# Designing a nanobody against a bacterial PIN domain protein

The starting design is a 119-residue nanobody that sits against a mostly helical surface of its target, a bacterial PIN domain protein.

Target sequence: MQYVLDACALLAFLRGEEGADKIESLLLDNNNRCLAHAVNLCEVYFNLVREYGEPTARAAIQNFRDIGILTVDDMSEPFWQDAGNLKATIKRISLADCFGLVTARNFKSPFVTSDHHELEAVSQYFPEIEISFFR

Starting nanobody: QVQLAETGGGLVQPGGARTLSCAASESVKEFFAMGWYRQAPGKPRELVAEIDTEGRGTYGDSLKGRFTISRDNAANTVNLQMNNLAPEDTALYYCNALQIKNFYLNEYWGQGTQVTVSS

Predicted starting complex, target first:
């Protein structure tokens, strides 16, 4: 199975927050492939720089690579036009999550998140995108 | 459990110098970042200096040039050299260390050592 992780899932895992055990189970199952878009990793990066500093942010990105998270770095024109369309349609969701959602759609894989309020509208407008809440 | 112990605090005259030392109960190489924070009465805690595994130091605003952080692998310490001290440098100075262990981020703090610069 493939799963696309947003920034809140990655941070919750790293910090051992509520729901981290579910994310750990996804990551440690050898039958799974976990993906994150580079924009969502950028969001993890700047959050960790603000809270702990750049060495921590670099160590966290390396930790995600070590556990097997694959980076999706698609910035092609069709890709970001799709992300822009999501943002235009659902104004509340972050641009970073739009890149994560397009990644999830393109890989036909669940988008793993904790943001019930922002992402509930996605199911109404884009029912082809599966949303999975880890908490 | 990781323990951090600060030494080197005390009373100092304006313009003076001090070296703070932080000893860790594990090898300092086990931490991807170690550093010093300070908190003056009534103020938030702020970064003073942080050193990474490659020896690169990051300093709080306006402290670079007066303060120098270094790692001493042989002594298993991280040291803060403070020069040209002024009354505004009076604070409780804390050692901080960061590691990832079993894929989780862990943060450790010392109990702090007081530096008091007489006015």
């Amino acid at each position: 199975m493939q799963y696309v992780l947003d920034a809140c899932a990655l941070l919750a895992f790293l910090r051992g927050e509520e729901g981290a055990d579910k994310i750990e189970s996804l990551l440690l199952d050898n039958n799974n492939r976990c993906l994150a878009h580079a924009v969502n990793l950028c969001e993890v990066y700047f959050n960790l720089v603000r809270e702990y500093g750049e060495p921590t942010a670099r160590a966290a990105i390396q930790n995600f690579r070590d556990i097997g998270i694959l980076t999706v770095d698609d910035m092609s024109e069709p890709f970001w036009q799709d992300a822009g369309n999501l943002k235009a349609t659902i104004k509340r969701i972050s641009l970073a999550d739009c890149f994560g959602l397009v990644t999830a759609r393109n890989f036909k894989s669940p988008f793993v998140t904790s943001d019930h309020h922002e992402l509930e509208a996605v199911s109404q407008y884009f029912p082809e995108i599966e949303i999975s809440f880890f908490r | 459990q990781v323990q951090l112990a600060e030494t080197g605090g005390g009373l100092v005259q304006p313009g003076g110098a001090r070296t703070l030392s932080c000893a860790a109960s594990e090898s300092v190489k086990e931490f991807f970042a170690m550093g010093w924070y300070r908190q003056a009465p009534g103020k938030p805690r702020e970064l003073v200096a942080e050193i990474d595994t490659e020896g690169r130091g990051t300093y709080g605003d306006s402290l670079k040039g007066r303060f120098t952080i270094s790692r001493d692998n042989a002594a298993n310490t991280v040291n803060l050299q403070m020069n040209n001290l002024a009354p505004e440098d009076t604070a409780l100075y804390y050692c901080n260390a960061l590691q990832i262990k079993n894929f989780y981020l862990n943060e450790y703090w010392g109990q702090g050592t007081q530096v008091t610069v007489s006015s």

Residues are numbered sequentially along each chain, not by an antibody scheme. Every structure and every shift in binding described here is a prediction, and none is a measurement.

The binder's third binding loop, CDR3, makes most of the contacts. Its Leu98 and Glu107 rest on target Tyr52, Ile100 lies against target Ala59 and Asn63, and Phe103, Tyr104 and Leu105 gather around target Phe13 and Leu14. Phe32 of CDR1 joins Glu50 and Asp52 of CDR2 at target Pro55.

Each round alters the current lead, the best design up to that point.

## Round 1: Arg56Lys

Q: What follows from exchanging one positive side chain for another in CDR2?

A: Predicted affinity is about the same with Arg56Lys, and the starting design remains the current lead. Binder Arg56 sits near the like charge of target Arg58, whereas lysine makes no lasting contact. Removing that pairing brings no evident benefit.

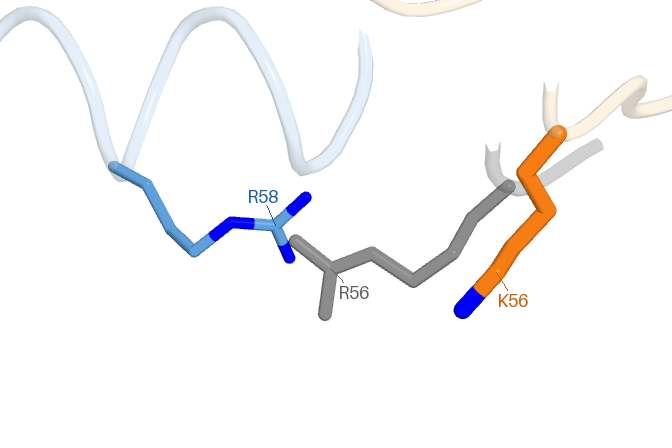
Arg56Lys near target Arg58, with the old side chain gray, the new one orange and target residues blue. Only one of the repeated predictions is pictured each time, with dashes for its possible hydrogen bonds; the text goes by what most predictions agree on, which may be fewer bonds.

## Round 2: Tyr104Asp

Q: How does a small acid fare in place of this CDR3 tyrosine?

A: Tyr104Asp is computed to be unfavorable and is dropped. The tyrosine lies against target Phe13 and Gly16 and hydrogen-bonds to Glu24, while the variant cannot be placed reliably. Losing the ring and bringing a negative charge toward Glu24 are both plausible causes.

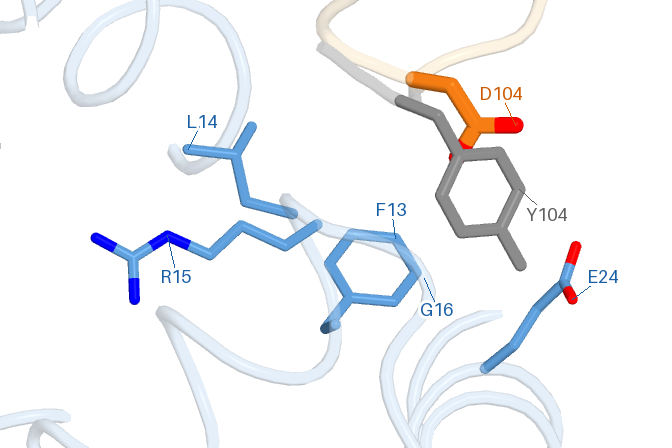
Tyr104Asp overlaid on the earlier pose, with target Phe13, Leu14, Arg15, Gly16 and Glu24.

## Round 3: Phe32Leu, Ala33Ile and Phe103Tyr

Q: What happens when CDR1 redistributes its bulk and a CDR3 ring gains a hydroxyl?

A: The modelled interface improves, and all three changes enter the current lead. Leu32 keeps the phenylalanine's contacts with target Thr56 and Ala59 but gives up Pro55. Where Ala33 only grazes target Pro55, Ile33 reaches target Tyr52. Tyr103 retains the contacts with target Phe13 and Ile67 and the backbone hydrogen bond to Asn63, and adds packing against Asn63 and Asp66.

Elsewhere, binder Glu54 forms a salt bridge with target Arg58 as binder Arg56 moves away. Binder Ile100 gains target Ala60, and binder Leu105 loses target Thr56. No single change can be given the credit.

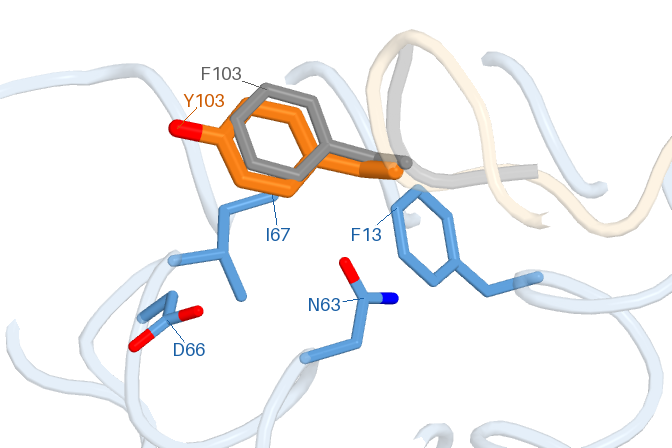
Phe103Tyr among target Phe13, Asn63, Asp66 and Ile67.

## Round 4: Tyr104Asp

Q: How does aspartate at 104 behave in this new background?

A: Predicted affinity decreases sharply, so the tyrosine stays. Here it touches target Phe13 and Glu24 and hydrogen-bonds to the latter. The aspartate variant again has no dependable placement, consistent with repulsion between acids.

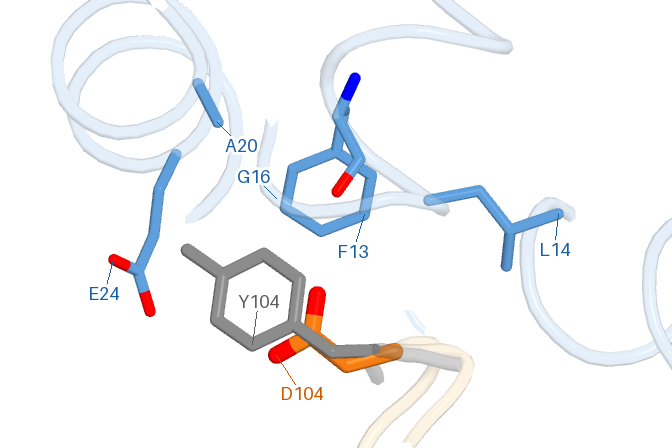
Tyr104Asp superimposed on the earlier pose, beside target Phe13, Leu14, Gly16, Ala20 and Glu24.

## Round 5: Tyr104Arg

Q: What does a positive charge do at the same position?

A: Tyr104Arg is predicted to be advantageous and is carried forward. In place of tyrosine's hydrogen bond to target Glu24, arginine forms salt bridges with both Asp21 and Glu24. It also lies along target Phe13 and Gly16 and hydrogen-bonds to the Phe13 backbone. A long, positive side chain appears to complement this acidic patch.

Binder Leu105 regains target Thr56, while binder Glu54 loses its bridge to target Arg58, which again has binder Arg56 nearby.

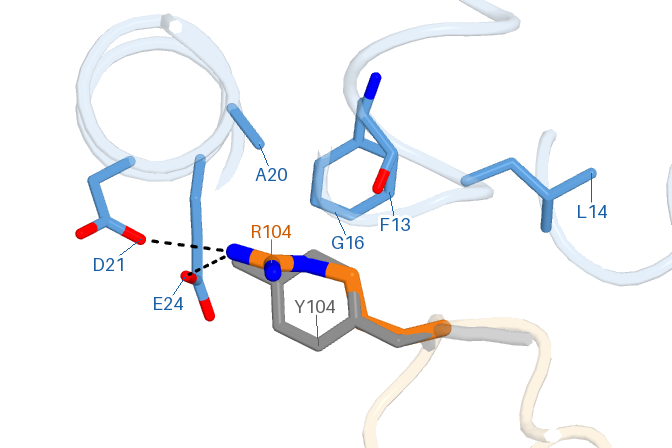
Tyr104Arg with target Phe13, Leu14, Gly16, Ala20, Asp21 and Glu24.

## Round 6: Tyr103Pro and Leu105Phe

Q: How does CDR3 respond to proline and phenylalanine on either side of Arg104?

A: The modelled interface deteriorates badly, and neither change is kept. In the current lead, Tyr103 hydrogen-bonds through its backbone to target Asn63. Leu105 pairs backbone to backbone with target Leu14 and nestles against Leu14, Tyr52 and Thr56. The variant's position is uncertain. Proline may distort the loop, or phenylalanine may crowd the leucine's site.

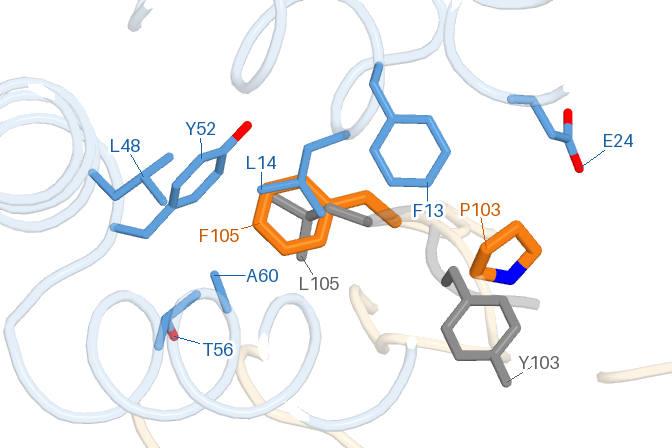
Tyr103Pro and Leu105Phe with target residues including Phe13, Leu14, Tyr52 and Thr56.

## Round 7: Leu98Val, Arg104Asn and Leu105Phe

Q: What if two CDR3 side chains shrink while another grows?

A: This combination is predicted to be severely damaging and is discarded. It shortens the leucine that meets target Tyr52, removes the charge facing target Asp21 and Glu24, and again enlarges the residue beside target Leu14. No trustworthy arrangement emerges, and the three effects cannot be separated.

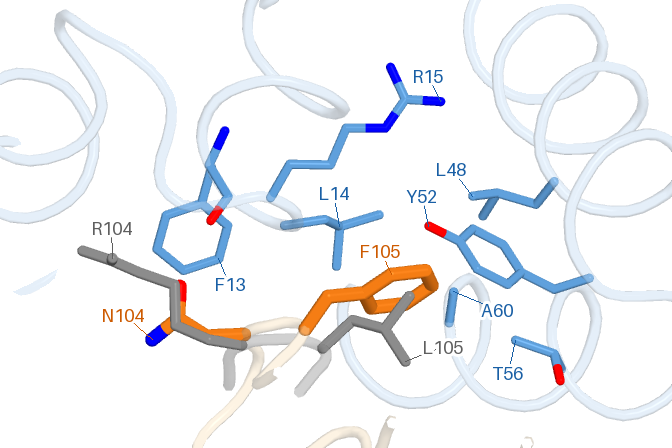
Arg104Asn and Leu105Phe near target residues including Phe13, Leu14, Leu48 and Tyr52.

## Round 8: Leu32Val, Tyr103Phe and Leu105Arg

Q: What comes of trimming CDR1, restoring Phe103 and placing arginine at 105?

A: A large decrease in predicted affinity leaves the current lead in place. Leu32 normally touches target Ala59, and Tyr103 reaches target Asp66, but the variant's contacts cannot be assigned. Since the starting design accommodates Phe103, a likelier culprit is the charge introduced into Leu105's largely nonpolar site, though this is not isolated.

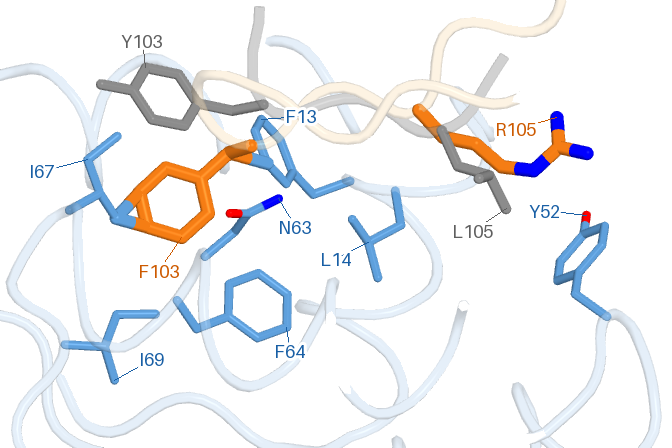
Tyr103Phe and Leu105Arg with target residues including Phe13, Leu14, Tyr52, Asn63 and Ile67.

## Round 9: Thr53Ile and Gln99Leu

Q: What is the effect of making two polar positions hydrophobic, in CDR2 and CDR3?

A: Predicted affinity increases, and both changes join the current lead. Neither original residue holds a contact. Ile53 now leans on target Pro55, while Leu99 remains unengaged.

Binder Glu54 also meets Pro55 and recovers its salt bridge with target Arg58 as binder Arg56 withdraws, and binder Ile33 settles against target Tyr52. Binder Arg104 loses its hydrogen bond to target Phe13 and its contact with Gly16. Better seating of CDR2 may explain the gain, but a contribution from Leu99 remains possible.

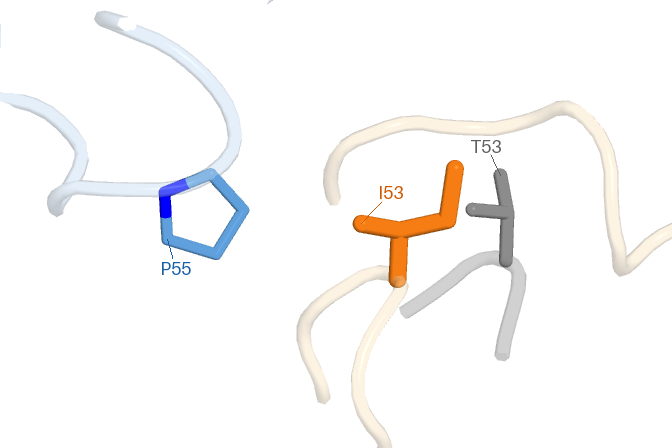
Thr53Ile beside target Pro55.

## Round 10: Asn106Arg

Q: Does another arginine in CDR3 make a difference?

A: Asn106Arg is predicted to be tolerated, with essentially no effect, and is not adopted. Neither side chain engages the target consistently, so the added charge has no evident partner.

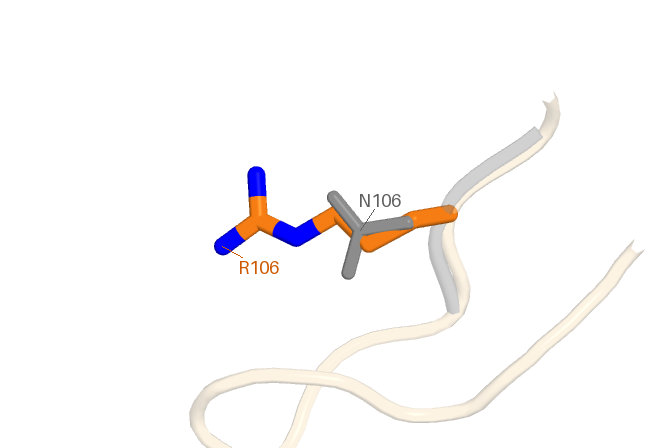
Asn106Arg, with no target residue near enough to draw.

## Round 11: Asp52Gly, Arg56Lys and Tyr103Arg

Q: How do two CDR2 changes combine with arginine at 103?

A: The set is computed to be strongly unfavorable and is left behind. Binder Asp52 and Arg56 only brush target Pro55, their replacements make no stable contact, and binder Glu54 also leaves Pro55. Arg103 preserves the contacts with target Phe13 and Ile67 and the hydrogen bond to Asn63, and it reaches Leu28, but it loses tyrosine's packing against Asn63 and Asp66.

Arg56Lys alone is neutral in round 1, so suspicion falls on the missing ring or on a CDR2 loosened by glycine.

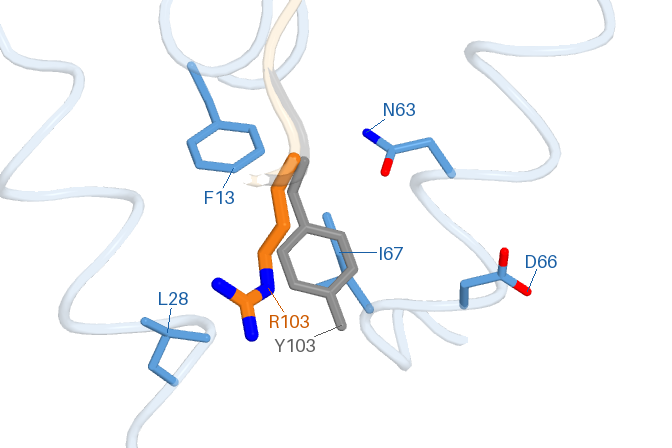
Tyr103Arg among target Phe13, Leu28, Asn63, Asp66 and Ile67.

## Round 12: Met34Ser, Gly57Arg and Asn106Arg

Q: What results from a serine in CDR1 and an arginine in each of the other loops?

A: Together they are computed to be favorable, and the variant becomes the current lead. None of these positions has a persistent target contact before or after, so the contacts do not explain the gain.

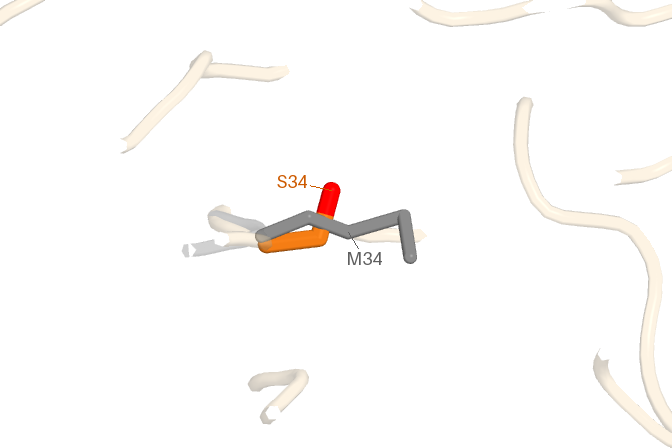
Met34Ser, with no target residue within drawing range.

## Round 13: Ile53Leu, Leu98Trp and Tyr103Leu

Q: How does the design respond to different hydrophobic shapes in CDR2 and CDR3?

A: Predicted affinity falls steeply, and the changes are rejected. In the current lead, Ile53 only skims target Pro55, Leu98 meets target Tyr52, and Tyr103 spans target Phe13, Asn63, Asp66 and Ile67. The variant finds no convincing fit. Tryptophan may be too bulky, or leucine too small to stand in for the ring.

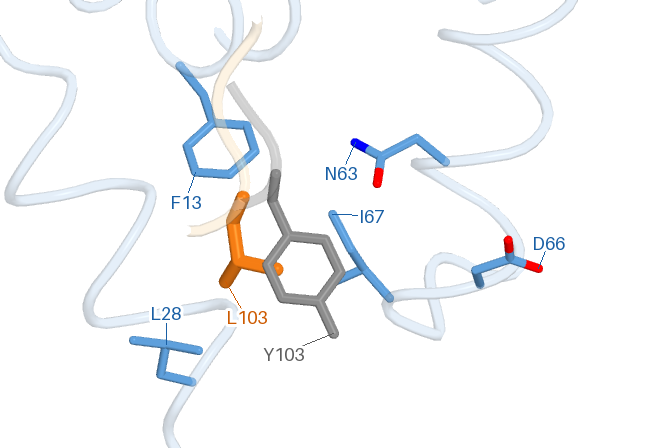
Tyr103Leu with target Phe13, Leu28, Asn63, Asp66 and Ile67.

## Round 14: Lys101Leu

Q: What happens when a CDR3 lysine becomes hydrophobic?

A: Lys101Leu is predicted to be damaging, so lysine is retained. Neither residue maintains a contact with the target, which leaves the loss unexplained.

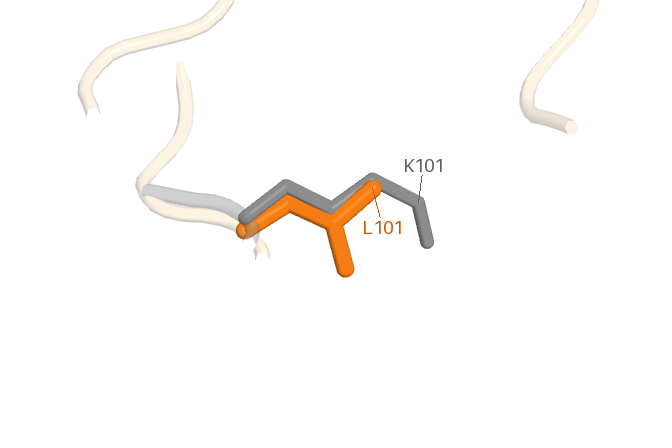
Lys101Leu, with no target residue close enough to show.

## Round 15: Leu105His

Q: How does histidine compare with leucine at this CDR3 position?

A: With Leu105His the modelled interface deteriorates greatly, and leucine stays. Histidine keeps the backbone hydrogen bond to target Leu14 and still touches Leu14 and Tyr52. Meanwhile, binder Leu32 shifts from target Ala59 to Thr56, and binder Ile33 loses target Tyr52. A flat, polar ring probably suits this nonpolar site poorly, even with the same neighbors.

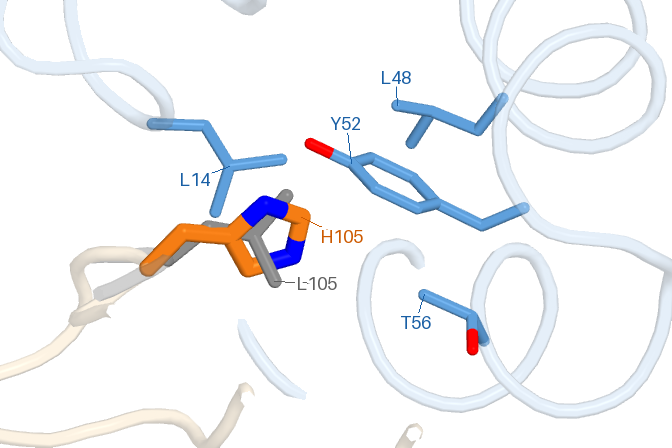
Leu105His among target Leu14, Leu48, Tyr52 and Thr56.

## Round 16: Asp52Tyr, Leu98Phe and Arg104Trp

Q: What do three new aromatic residues across CDR2 and CDR3 do?

A: They are computed to be highly unfavorable, and none is kept. They replace a glancing contact with target Pro55, a leucine against target Tyr52, and the arginine that bridges target Asp21 and Glu24. The variant cannot be positioned with confidence. Tryptophan cannot form those salt bridges, though added bulk at the other sites may also matter.

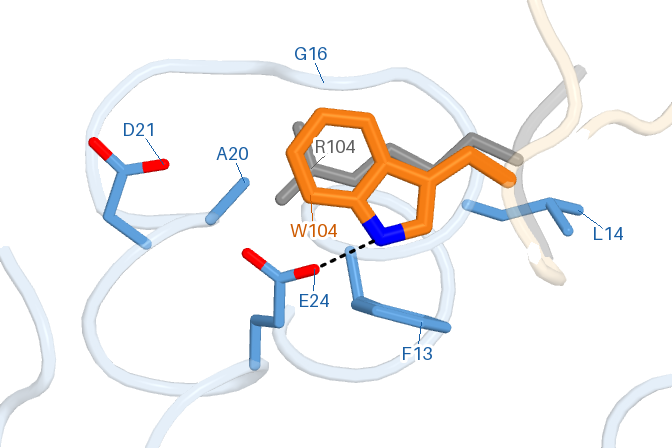
Arg104Trp with target Phe13, Leu14, Gly16, Ala20, Asp21 and Glu24.

## Round 17: Arg56Phe, Tyr103Glu and Leu105Thr

Q: What if CDR2 becomes more hydrophobic and CDR3 more polar?

A: Predicted affinity decreases by a wide margin, and the current lead stands. Binder Arg56 has no regular contact to lose, but Tyr103 covers target Phe13 and Ile67, and Leu105 covers target Leu14 and Tyr52. The variant's binding mode is unresolved. Reduced hydrophobic coverage and an acid near target Asp66 are possible reasons.

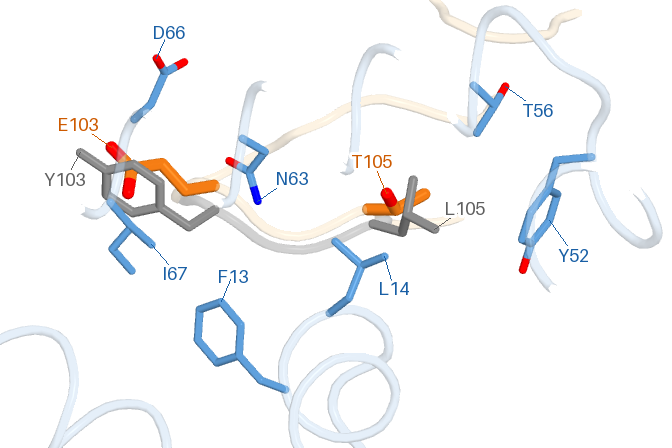
Tyr103Glu and Leu105Thr overlaid on the earlier pose, with target residues including Phe13, Leu14, Tyr52, Asp66 and Ile67.

## The final design

The best design comes from round 12, and its predicted binding is far better than that of the start. It carries Phe32Leu, Ala33Ile, Met34Ser, Thr53Ile, Gly57Arg, Gln99Leu, Phe103Tyr, Tyr104Arg and Asn106Arg, and its interface is modelled with confidence.

Final nanobody: QVQLAETGGGLVQPGGARTLSCAASESVKEFLISGWYRQAPGKPRELVAEIDIEGRRTYGDSLKGRFTISRDNAANTVNLQMNNLAPEDTALYYCNALLIKNYRLREYWGQGTQVTVSS

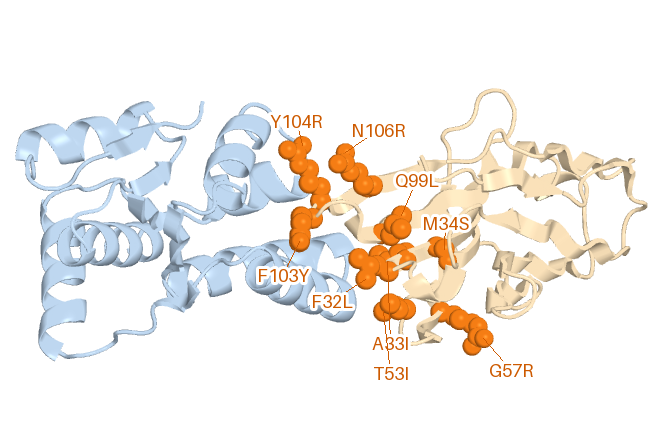
The whole final complex, with the target pale blue, the binder pale orange and side chains that differ from the start as orange spheres.

## What this target wants from a binder

The predictions favor an interface built on three consecutive CDR3 residues. Position 103 suits an aromatic ring, with tyrosine covering target Phe13, Asn63, Asp66 and Ile67. Position 104 suits arginine, which pairs with target Asp21 and Glu24. Position 105 suits leucine, set against target Leu14 and Tyr52. Backbone hydrogen bonds to target Asn63 and Leu14 secure this stretch.

Around it, the favored design uses aliphatic side chains: Ile33 and Leu98 on target Tyr52, and Leu32 and Ile100 on target Ala59. Binder Glu54 adds a contact with target Pro55 and a salt bridge to Arg58.

Single changes argue against aspartate at 104, histidine at 105 and leucine at 101. With less certainty, because the changes come in groups, the predictions also disfavor removing the ring at 103, neutralizing 104, or replacing the leucines at 98 and 105.